Biochemist: The target is a hemerythrin HHE cation binding domain-containing protein from Flavobacteriaceae, possibly just one domain of it, and the binder is a 92-residue miniprotein.

Target sequence: MENKAHHYRYIEWKSPDEMHFSSLQWKSELNFIKDEHRFFEDMLKEYTMPIIESQLFTVVRELIQQLDHSRKDLVLLEQKVNDHSNRLQKLLEDIDTPREGRIYRDEHKILLNEVIHFSRQYKRLKKDIFEAVTKALKQQRQKRLLPKE

Starting binder: MTKKERYKEWVEKLVDLIKESKKSNPNSEKHRKKFRKSAKKLIKEMAKDFSPDGVKGVFFFLLLELSNDGLFDDDDEALFIIADIIEEVLDE

Co-folded model of the target and the binder:
Amino acid sequence: MENKAHHYRYIEWKSPDEMHFSSLQWKSELNFIKDEHRFFEDMLKEYTMPIIESQLFTVVRELIQQLDHSRKDLVLLEQKVNDHSNRLQKLLEDIDTPREGRIYRDEHKILLNEVIHFSRQYKRLKKDIFEAVTKALKQQRQKRLLPKE
Amino acid sequence: MTKKERYKEWVEKLVDLIKESKKSNPNSEKHRKKFRKSAKKLIKEMAKDFSPDGVKGVFFFLLLELSNDGLFDDDDEALFIIADIIEEVLDE
Repeated sequence: MENKAHHYRYIEWKSPDEMHFSSLQWKSELNFIKDEHRFFEDMLKEYTMPIIESQLFTVVRELIQQLDHSRKDLVLLEQKVNDHSNRLQKLLEDIDTPREGRIYRDEHKILLNEVIHFSRQYKRLKKDIFEAVTKALKQQRQKRLLPKE
Repeated sequence: MTKKERYKEWVEKLVDLIKESKKSNPNSEKHRKKFRKSAKKLIKEMAKDFSPDGVKGVFFFLLLELSNDGLFDDDDEALFIIADIIEEVLDE
């Protein structure tokens, strides 16, 4: 669990080539998370909501709302990463001024912090989804094992 | 091999284990212990391939696959055992 934070620290001290490679890694990771967003939305709405009892309803509705917020944040972050990656690629091809280099390094550091923050929030959301689904499964199991009326 | 393809491979292994479990006497203590031992072995191997979030991702894809096959109605004990093992393995 702590390895992602350690990995991002190493990225901060990298050359323009290394920053570009890191941004490509962010793009790949965000694309995978986008697929997971679709899956979690389907799972919560199609399988979890129909089987839960009223005490879990509020919790699952909040998770669906949090997932929607995460998806909107991902869209914005993905756009920033793509724009940053394209500008880094151009920087690697033809660097005209030291000022451009500093601007890109500052932008990279800001974007790294945004990626770290998003990843931390998303990890917590997935943990909460896992717990809610597990509780729903336990409730279904208990209903089927009712010894009498 | 892509991340999706790796997920699919592990999901298939877990589905096969669940199907195999259904061929046995479902309520015997011996059957439950055998299933748990086999599932824990698979999940520990999976944890070598994936981060903790990845392992939980495989579980979520398993749920989707079982719903498509119509196995979800009878699989809640097996799924609960798998989820419990995942928490156990990832806390170690």

What does the site look like?

Structural biologist: It is a helical surface where the target's Phe32, Phe39, Phe40, Met43, Tyr47, Ile129, Phe130 and Leu137 form a hydrophobic patch, bordered by charged residues such as Asp35, Lys126, Arg141 and Arg144. The binder meets it mainly with helices 3 and 4, with some help from helix 1. All structures and outcomes here are computed, and none is measured.

Biochemist: What happens with p.Pro52Arg + p.Phe72His?

Structural biologist: The binder's Pro52, in helix 3, has no stable contact, while its loop residue Phe72 rests against the target's Ile51 and Leu137. The mutant is a predicted loss. The model cannot place it with confidence, so there are no new contacts to interpret, and neither edit can be blamed alone.

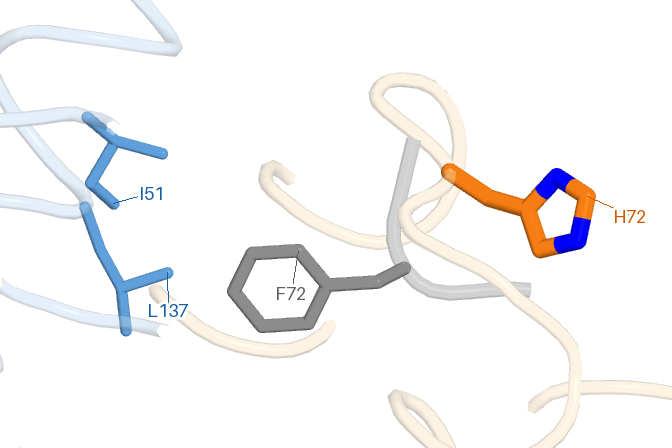
The p.Phe72His edit, overlaid on the earlier design's pose near target Ile51 and Leu137, with the old side chain gray, the new one orange and target residues blue. Only one of the repeated predictions is pictured each time, with dashes for its possible hydrogen bonds; some don't hold up in repeat predictions, and the text doesn't count them.

Biochemist: And p.Phe61Leu, in helix 3?

Structural biologist: Phe61 lies against the target's Phe39. With leucine, the design is less likely to bind, by the model, and its placement becomes uncertain. Leucine is still hydrophobic, so the ring's broad, flat face probably matters on this aromatic part of the target.

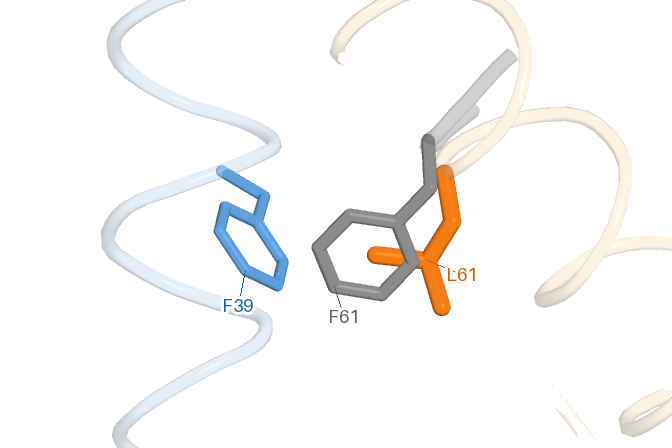
The p.Phe61Leu edit beside target Phe39.

Biochemist: What about p.Leu63Ser, on the same helix?

Structural biologist: Leu63 contacts the target's Met43. The edit is predicted to impair binding, and no reliable arrangement emerges. A small polar serine would presumably leave that greasy methionine poorly covered.

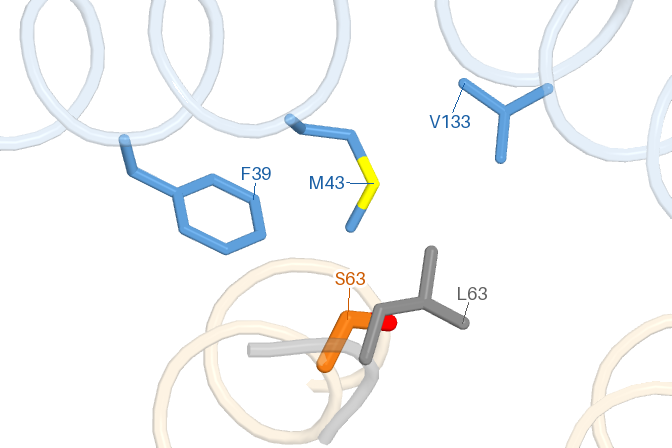
The p.Leu63Ser edit with target Phe39, Met43 and Val133.

Biochemist: How does p.Phe72Gln fare?

Structural biologist: It removes the loop ring that touches the target's Ile51 and Leu137, and the result is a predicted gain. Gln72 has no lasting contact itself, but the binder's Phe59 now reaches target Val133, its Leu63 reaches Tyr47, and its Phe80 reaches Leu137. Losing the ring may let the helices settle better. Histidine could have done likewise, but its effect is entangled with the edit at 52. This mutant becomes the current lead.

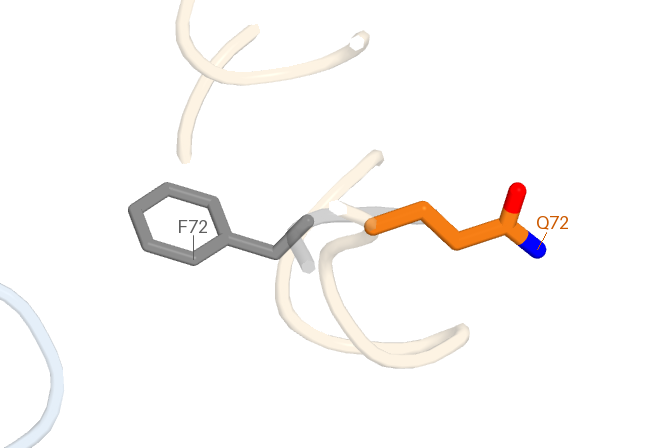
The p.Phe72Gln edit in the superposed binders, with no target residue near enough to be drawn.

Biochemist: What does p.Phe60Leu + p.Leu64His do to that lead?

Structural biologist: Both sit in helix 3. Phe60 nestles among the target's Phe40, Met43, Ile129 and Phe130, and Leu64 touches its Phe39. The pair is predicted to stabilize the complex greatly, and both are carried forward. Leu60 keeps the first three partners and trades Phe130 for Val133. His64 stays on Phe39 and adds a hydrogen bond to target Asp42, while the binder's Phe59 shifts from Val133 to Leu137. Leucine may fit the hollow better, and histidine suits a border between aromatic and acidic residues, but their contributions cannot be separated.

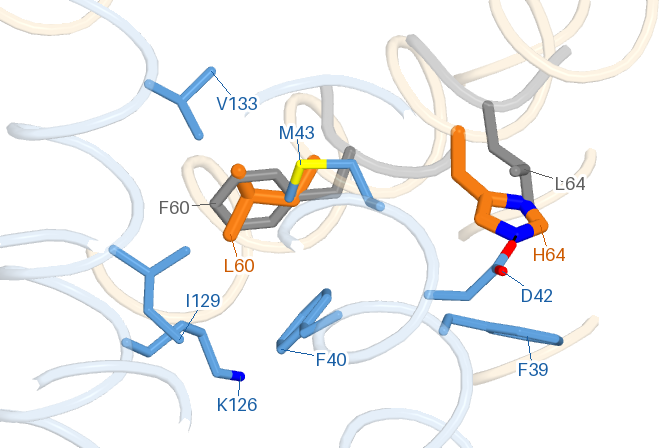
The p.Phe60Leu + p.Leu64His edits among target Phe39, Phe40, Asp42, Met43, Ile129 and Val133.

Biochemist: In helix 4, what comes of p.Asp76Tyr?

Structural biologist: Asp76 hydrogen-bonds to the target's Tyr47 and forms a salt bridge with its Arg144. The model predicts a large loss and finds no convincing way to seat the binder. Tyrosine gives up the negative charge and adds considerable bulk, and either could be responsible.

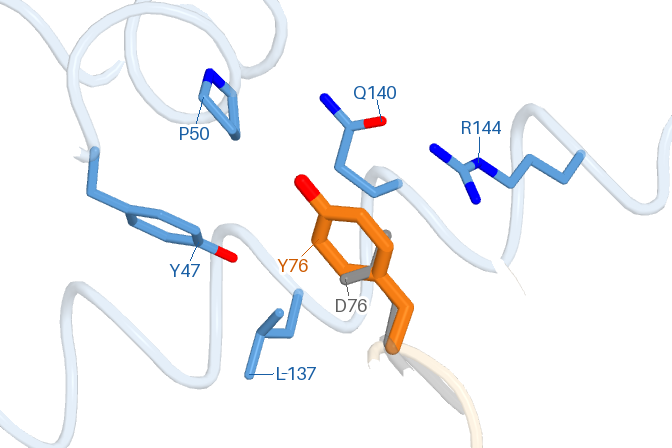
The p.Asp76Tyr edit near target Tyr47, Leu137, Gln140 and Arg144.

Biochemist: And p.Leu71Ile, in the loop?

Structural biologist: Leu71 leans on the target's Tyr47. Predicted binding is essentially unchanged, so the current lead stays. Isoleucine touches the same ring, suggesting that either branching pattern will serve.

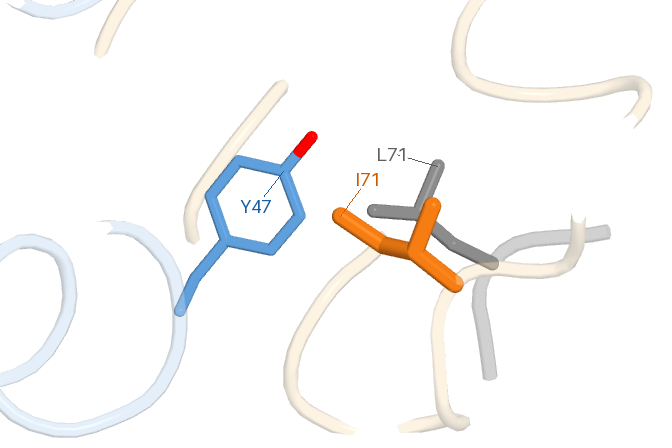
The p.Leu71Ile edit beside target Tyr47.

Biochemist: How about p.Leu79Val?

Structural biologist: Leu79 extends from helix 4 to the target's Leu137. Shortening it is predicted to destabilize the complex. Valine only grazes Leu137, the binder's Phe59 loses that residue too, and its Glu77 no longer lies against target Arg141. Leucine's reach seems necessary to keep this region snug, and valine is also less comfortable in a helix.

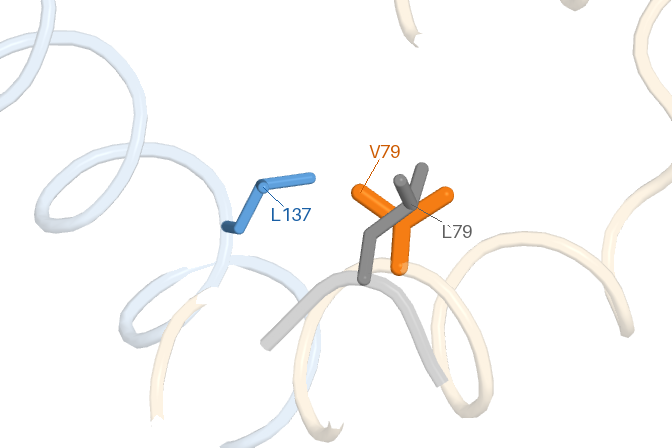
The p.Leu79Val edit facing target Leu137.

Biochemist: What does p.Glu92Tyr do at the binder's C-terminus?

Structural biologist: Glu92 has no regular partner on the target. The mutant comes out about level with the current lead and is not kept. Tyrosine does lie against the target's Lys127 and Glu131, with a hydrogen bond to the latter. Exposed contacts at a mobile chain end may be worth little.

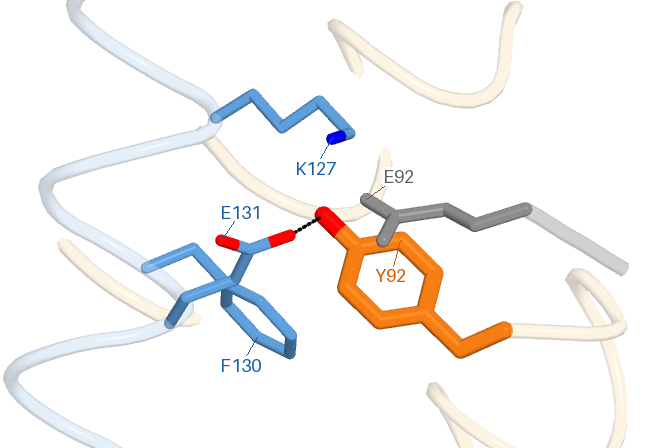
The p.Glu92Tyr edit with target Lys127, Phe130 and Glu131.

Biochemist: What follows from p.Lys4Asn + p.Glu77Lys?

Structural biologist: Lys4, in helix 1, touches the target's Phe32 and pairs with its Asp35. Glu77, in helix 4, lies along target Arg141 and forms a salt bridge with it. Together the edits are predicted to impair binding. Asn4 retains Phe32 and hydrogen-bonds to Asp35, whereas Lys77 has no persistent contact. A positive charge near arginine is a plausible culprit, but both salt bridges disappear at once.

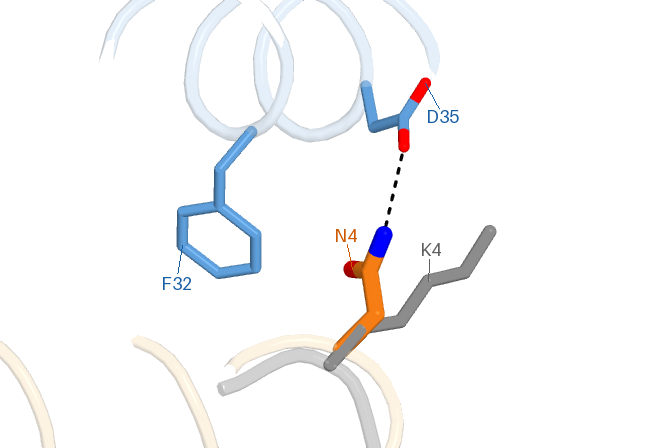
The p.Lys4Asn edit beside target Phe32 and Asp35.

Biochemist: And p.Asp76Glu?

Structural biologist: Asp76 still links to the target's Tyr47 and Arg144. With glutamate the design is more likely to bind, by the model, and it becomes the current lead. Glu76 gives up the Tyr47 hydrogen bond but preserves the Arg144 salt bridge and settles against target Leu137 and Gln140. The extra methylene apparently adds packing while retaining the charge that tyrosine lacks.

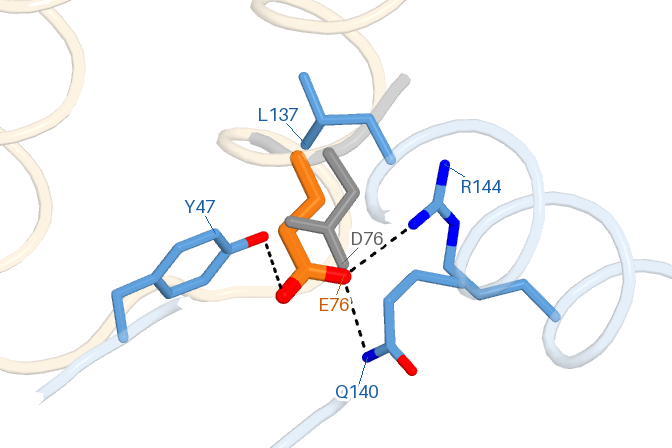
The p.Asp76Glu edit among target Tyr47, Leu137, Gln140 and Arg144.

Biochemist: Back in helix 1, what about p.Lys3Tyr?

Structural biologist: Lys3 forms a salt bridge with the target's Glu29 and rests on its Phe32. The prediction hardly moves, and lysine stays. Tyr3 keeps only Phe32. Elsewhere, the binder's Tyr7 gains a hydrogen bond to target Glu36, and its Leu63 loses contact with Val133. These changes may offset one another, and the salt bridge looks dispensable.

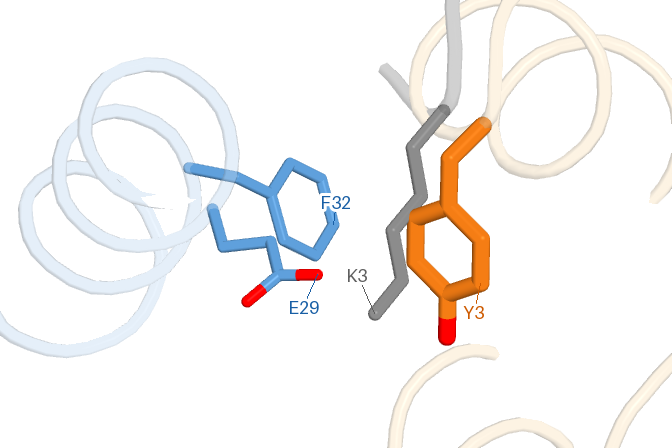
The p.Lys3Tyr edit near target Glu29 and Phe32.

Biochemist: What is the effect of p.Lys56Ala?

Structural biologist: Lys56, in helix 3, lies on the target's Phe130. There is no appreciable predicted change, so the edit is set aside. Alanine still touches Phe130, suggesting that the lysine's charged tip adds little. Other contacts reshuffle: the binder's Leu60 picks up target Phe130, for example, while its Phe80 lets go of Leu137.

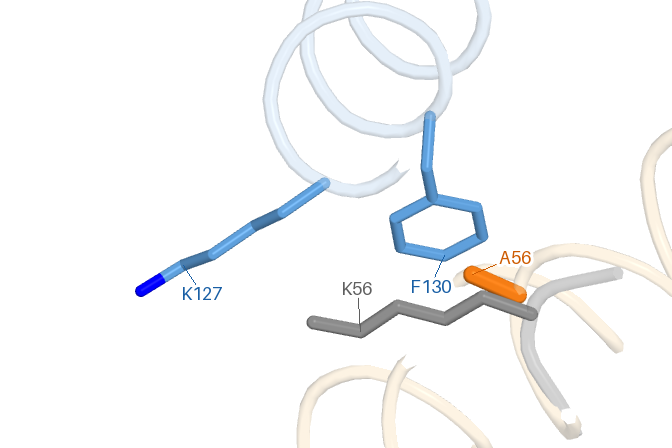
The p.Lys56Ala edit with target Lys127 and Phe130.

Biochemist: And p.Leu60Glu?

Structural biologist: Leu60 sits among the target's Phe40, Met43, Ile129 and Val133. This edit is predicted to destabilize the complex severely. Glutamate still touches Phe40 and Met43 and even hydrogen-bonds to the backbone of target Phe130, but Ile129 and Val133 are lost, and the binder's His64 comes off Met43. Burying a carboxylate among hydrophobic side chains probably costs far more than a hydrogen bond repays.

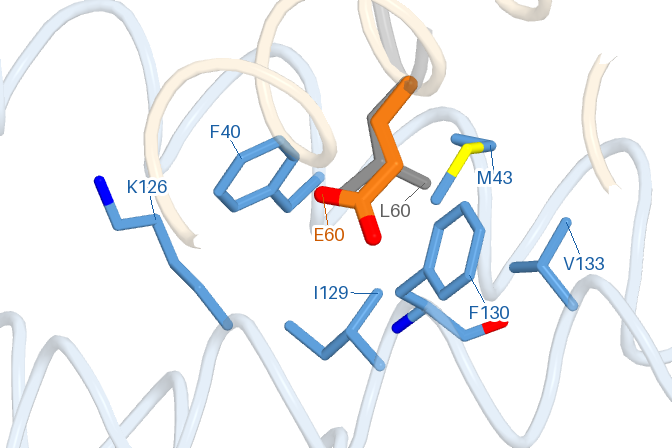
The p.Leu60Glu edit among target Phe40, Met43, Ile129, Phe130 and Val133.

Biochemist: How does p.Gly57Glu + p.Leu79Tyr turn out?

Structural biologist: Gly57, in helix 3, just brushes the target's Glu36, Phe40 and Lys126, and Leu79 contacts its Leu137. The pair gives a large predicted loss, with no trustworthy placement. Glutamate might crowd a narrow gap and repel target Glu36, or tyrosine might be too big beside Leu137. This mutant cannot distinguish those explanations.

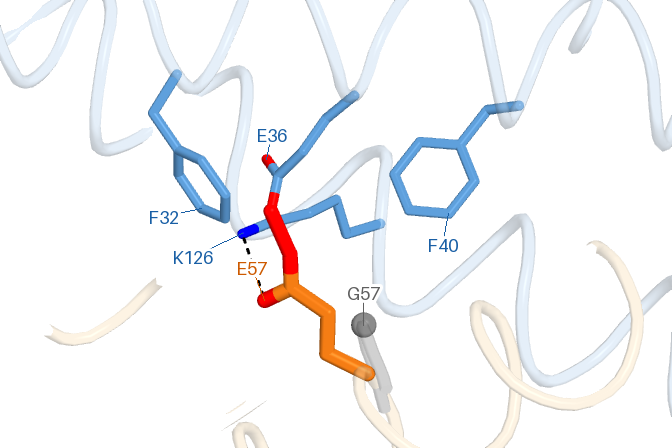
The p.Gly57Glu edit near target Phe32, Glu36, Phe40 and Lys126.

Biochemist: What about p.Glu77Asp?

Structural biologist: In the current lead, Glu77 lies against the target's Arg141 and forms salt bridges with both it and Arg144. The edit is about neutral in the model and is not adopted. Aspartate preserves those interactions, while the binder's Asp73 gains a salt bridge to Arg144 and its Phe59 loses target Leu137. Charge seems to count for more than length at 77.

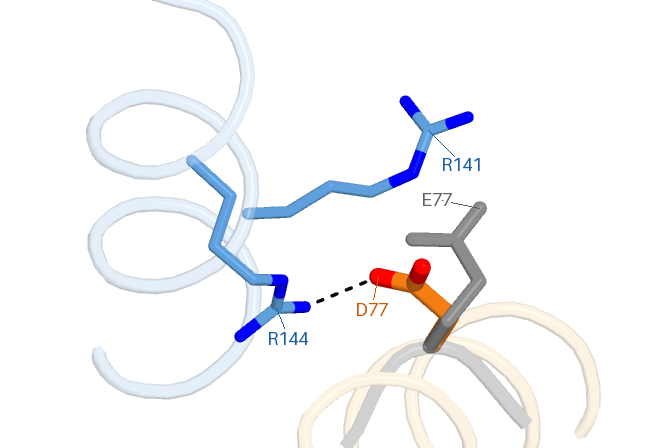
The p.Glu77Asp edit beside target Arg141 and Arg144.

Biochemist: And p.Lys56Leu + p.Gly57Ser?

Structural biologist: Lys56 rests on the target's Phe130, and Gly57 skims its Glu36, Phe40 and Lys126. The combination is predicted to improve binding and becomes the current lead. Leu56 spreads over target Lys126, Lys127 and Phe130, while Ser57 hydrogen-bonds to Glu36 and Lys126. The binder's Phe61 gains target Phe32 and its Ala83 gains Phe130, although its Lys4, Phe59 and Leu60 lose Phe32, Leu137 and Val133, respectively. Leucine plausibly suits the nonpolar stems of the lysines, and serine is small enough to fit between opposite charges, but neither edit earns the credit alone.

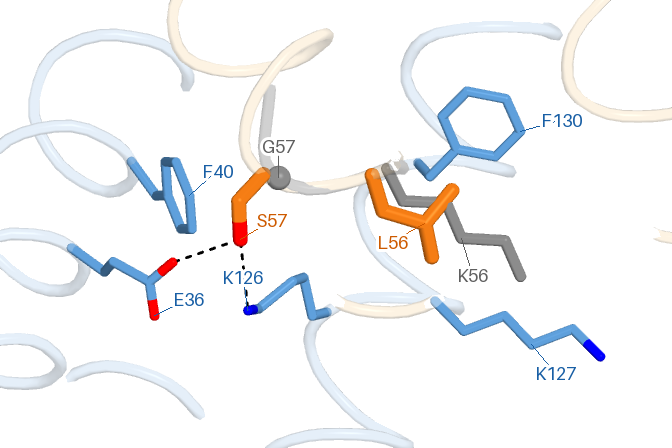
The p.Lys56Leu + p.Gly57Ser edits with target Glu36, Phe40, Lys126, Lys127 and Phe130.

Biochemist: Which design is best overall?

Structural biologist: That one, carrying p.Lys56Leu + p.Gly57Ser + p.Phe60Leu + p.Leu64His + p.Phe72Gln + p.Asp76Glu. It shows a large predicted gain over the start, and the model is confident of its interface, although the binder's Arg32 sits near the like-charged target Arg141.

Final binder: MTKKERYKEWVEKLVDLIKESKKSNPNSEKHRKKFRKSAKKLIKEMAKDFSPDGVLSVFLFLLHELSNDGLQDDDEEALFIIADIIEEVLDE

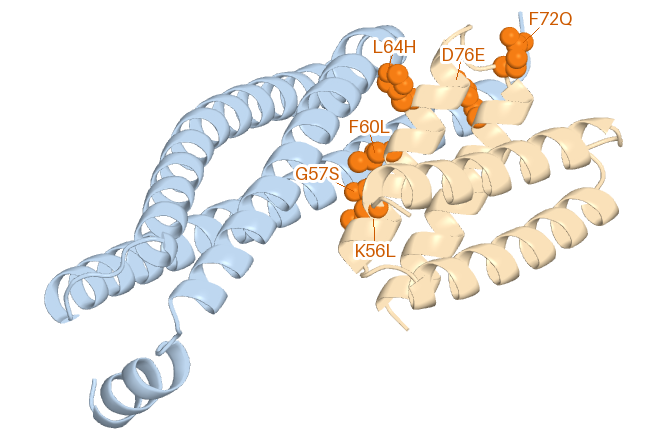
The whole final complex, with the target pale blue, the binder pale orange and side chains that differ from the start shown as orange spheres.

Biochemist: So what does this target want from a binder?

Structural biologist: The predictions favor a hydrophobic center on helix 3: Leu60 against the target's Phe40, Met43 and Ile129, aromatic Phe61 against its Phe32, Phe39 and Phe40, and Leu63 against its Met43 and Val133. On helix 4, they favor Leu79 reaching target Leu137, glutamate at 76 for Arg144, and either acid at 77 for Arg141 and Arg144.

Around that center, they favor His64 beside target Asp42, together with Leu60, and Leu56 with Ser57 near target Glu36, Lys126 and Phe130, though each is supported only as a pair. At binder position 72, glutamine is preferred to phenylalanine.

They disfavor a buried acid at binder position 60, leucine at 61, serine at 63, tyrosine at 76 and valine at 79. Lysine at 77, glutamate at 57 and tyrosine at 79 are suspect, but appear only alongside other edits. Extra contacts at the binder's C-terminus bring no predicted benefit.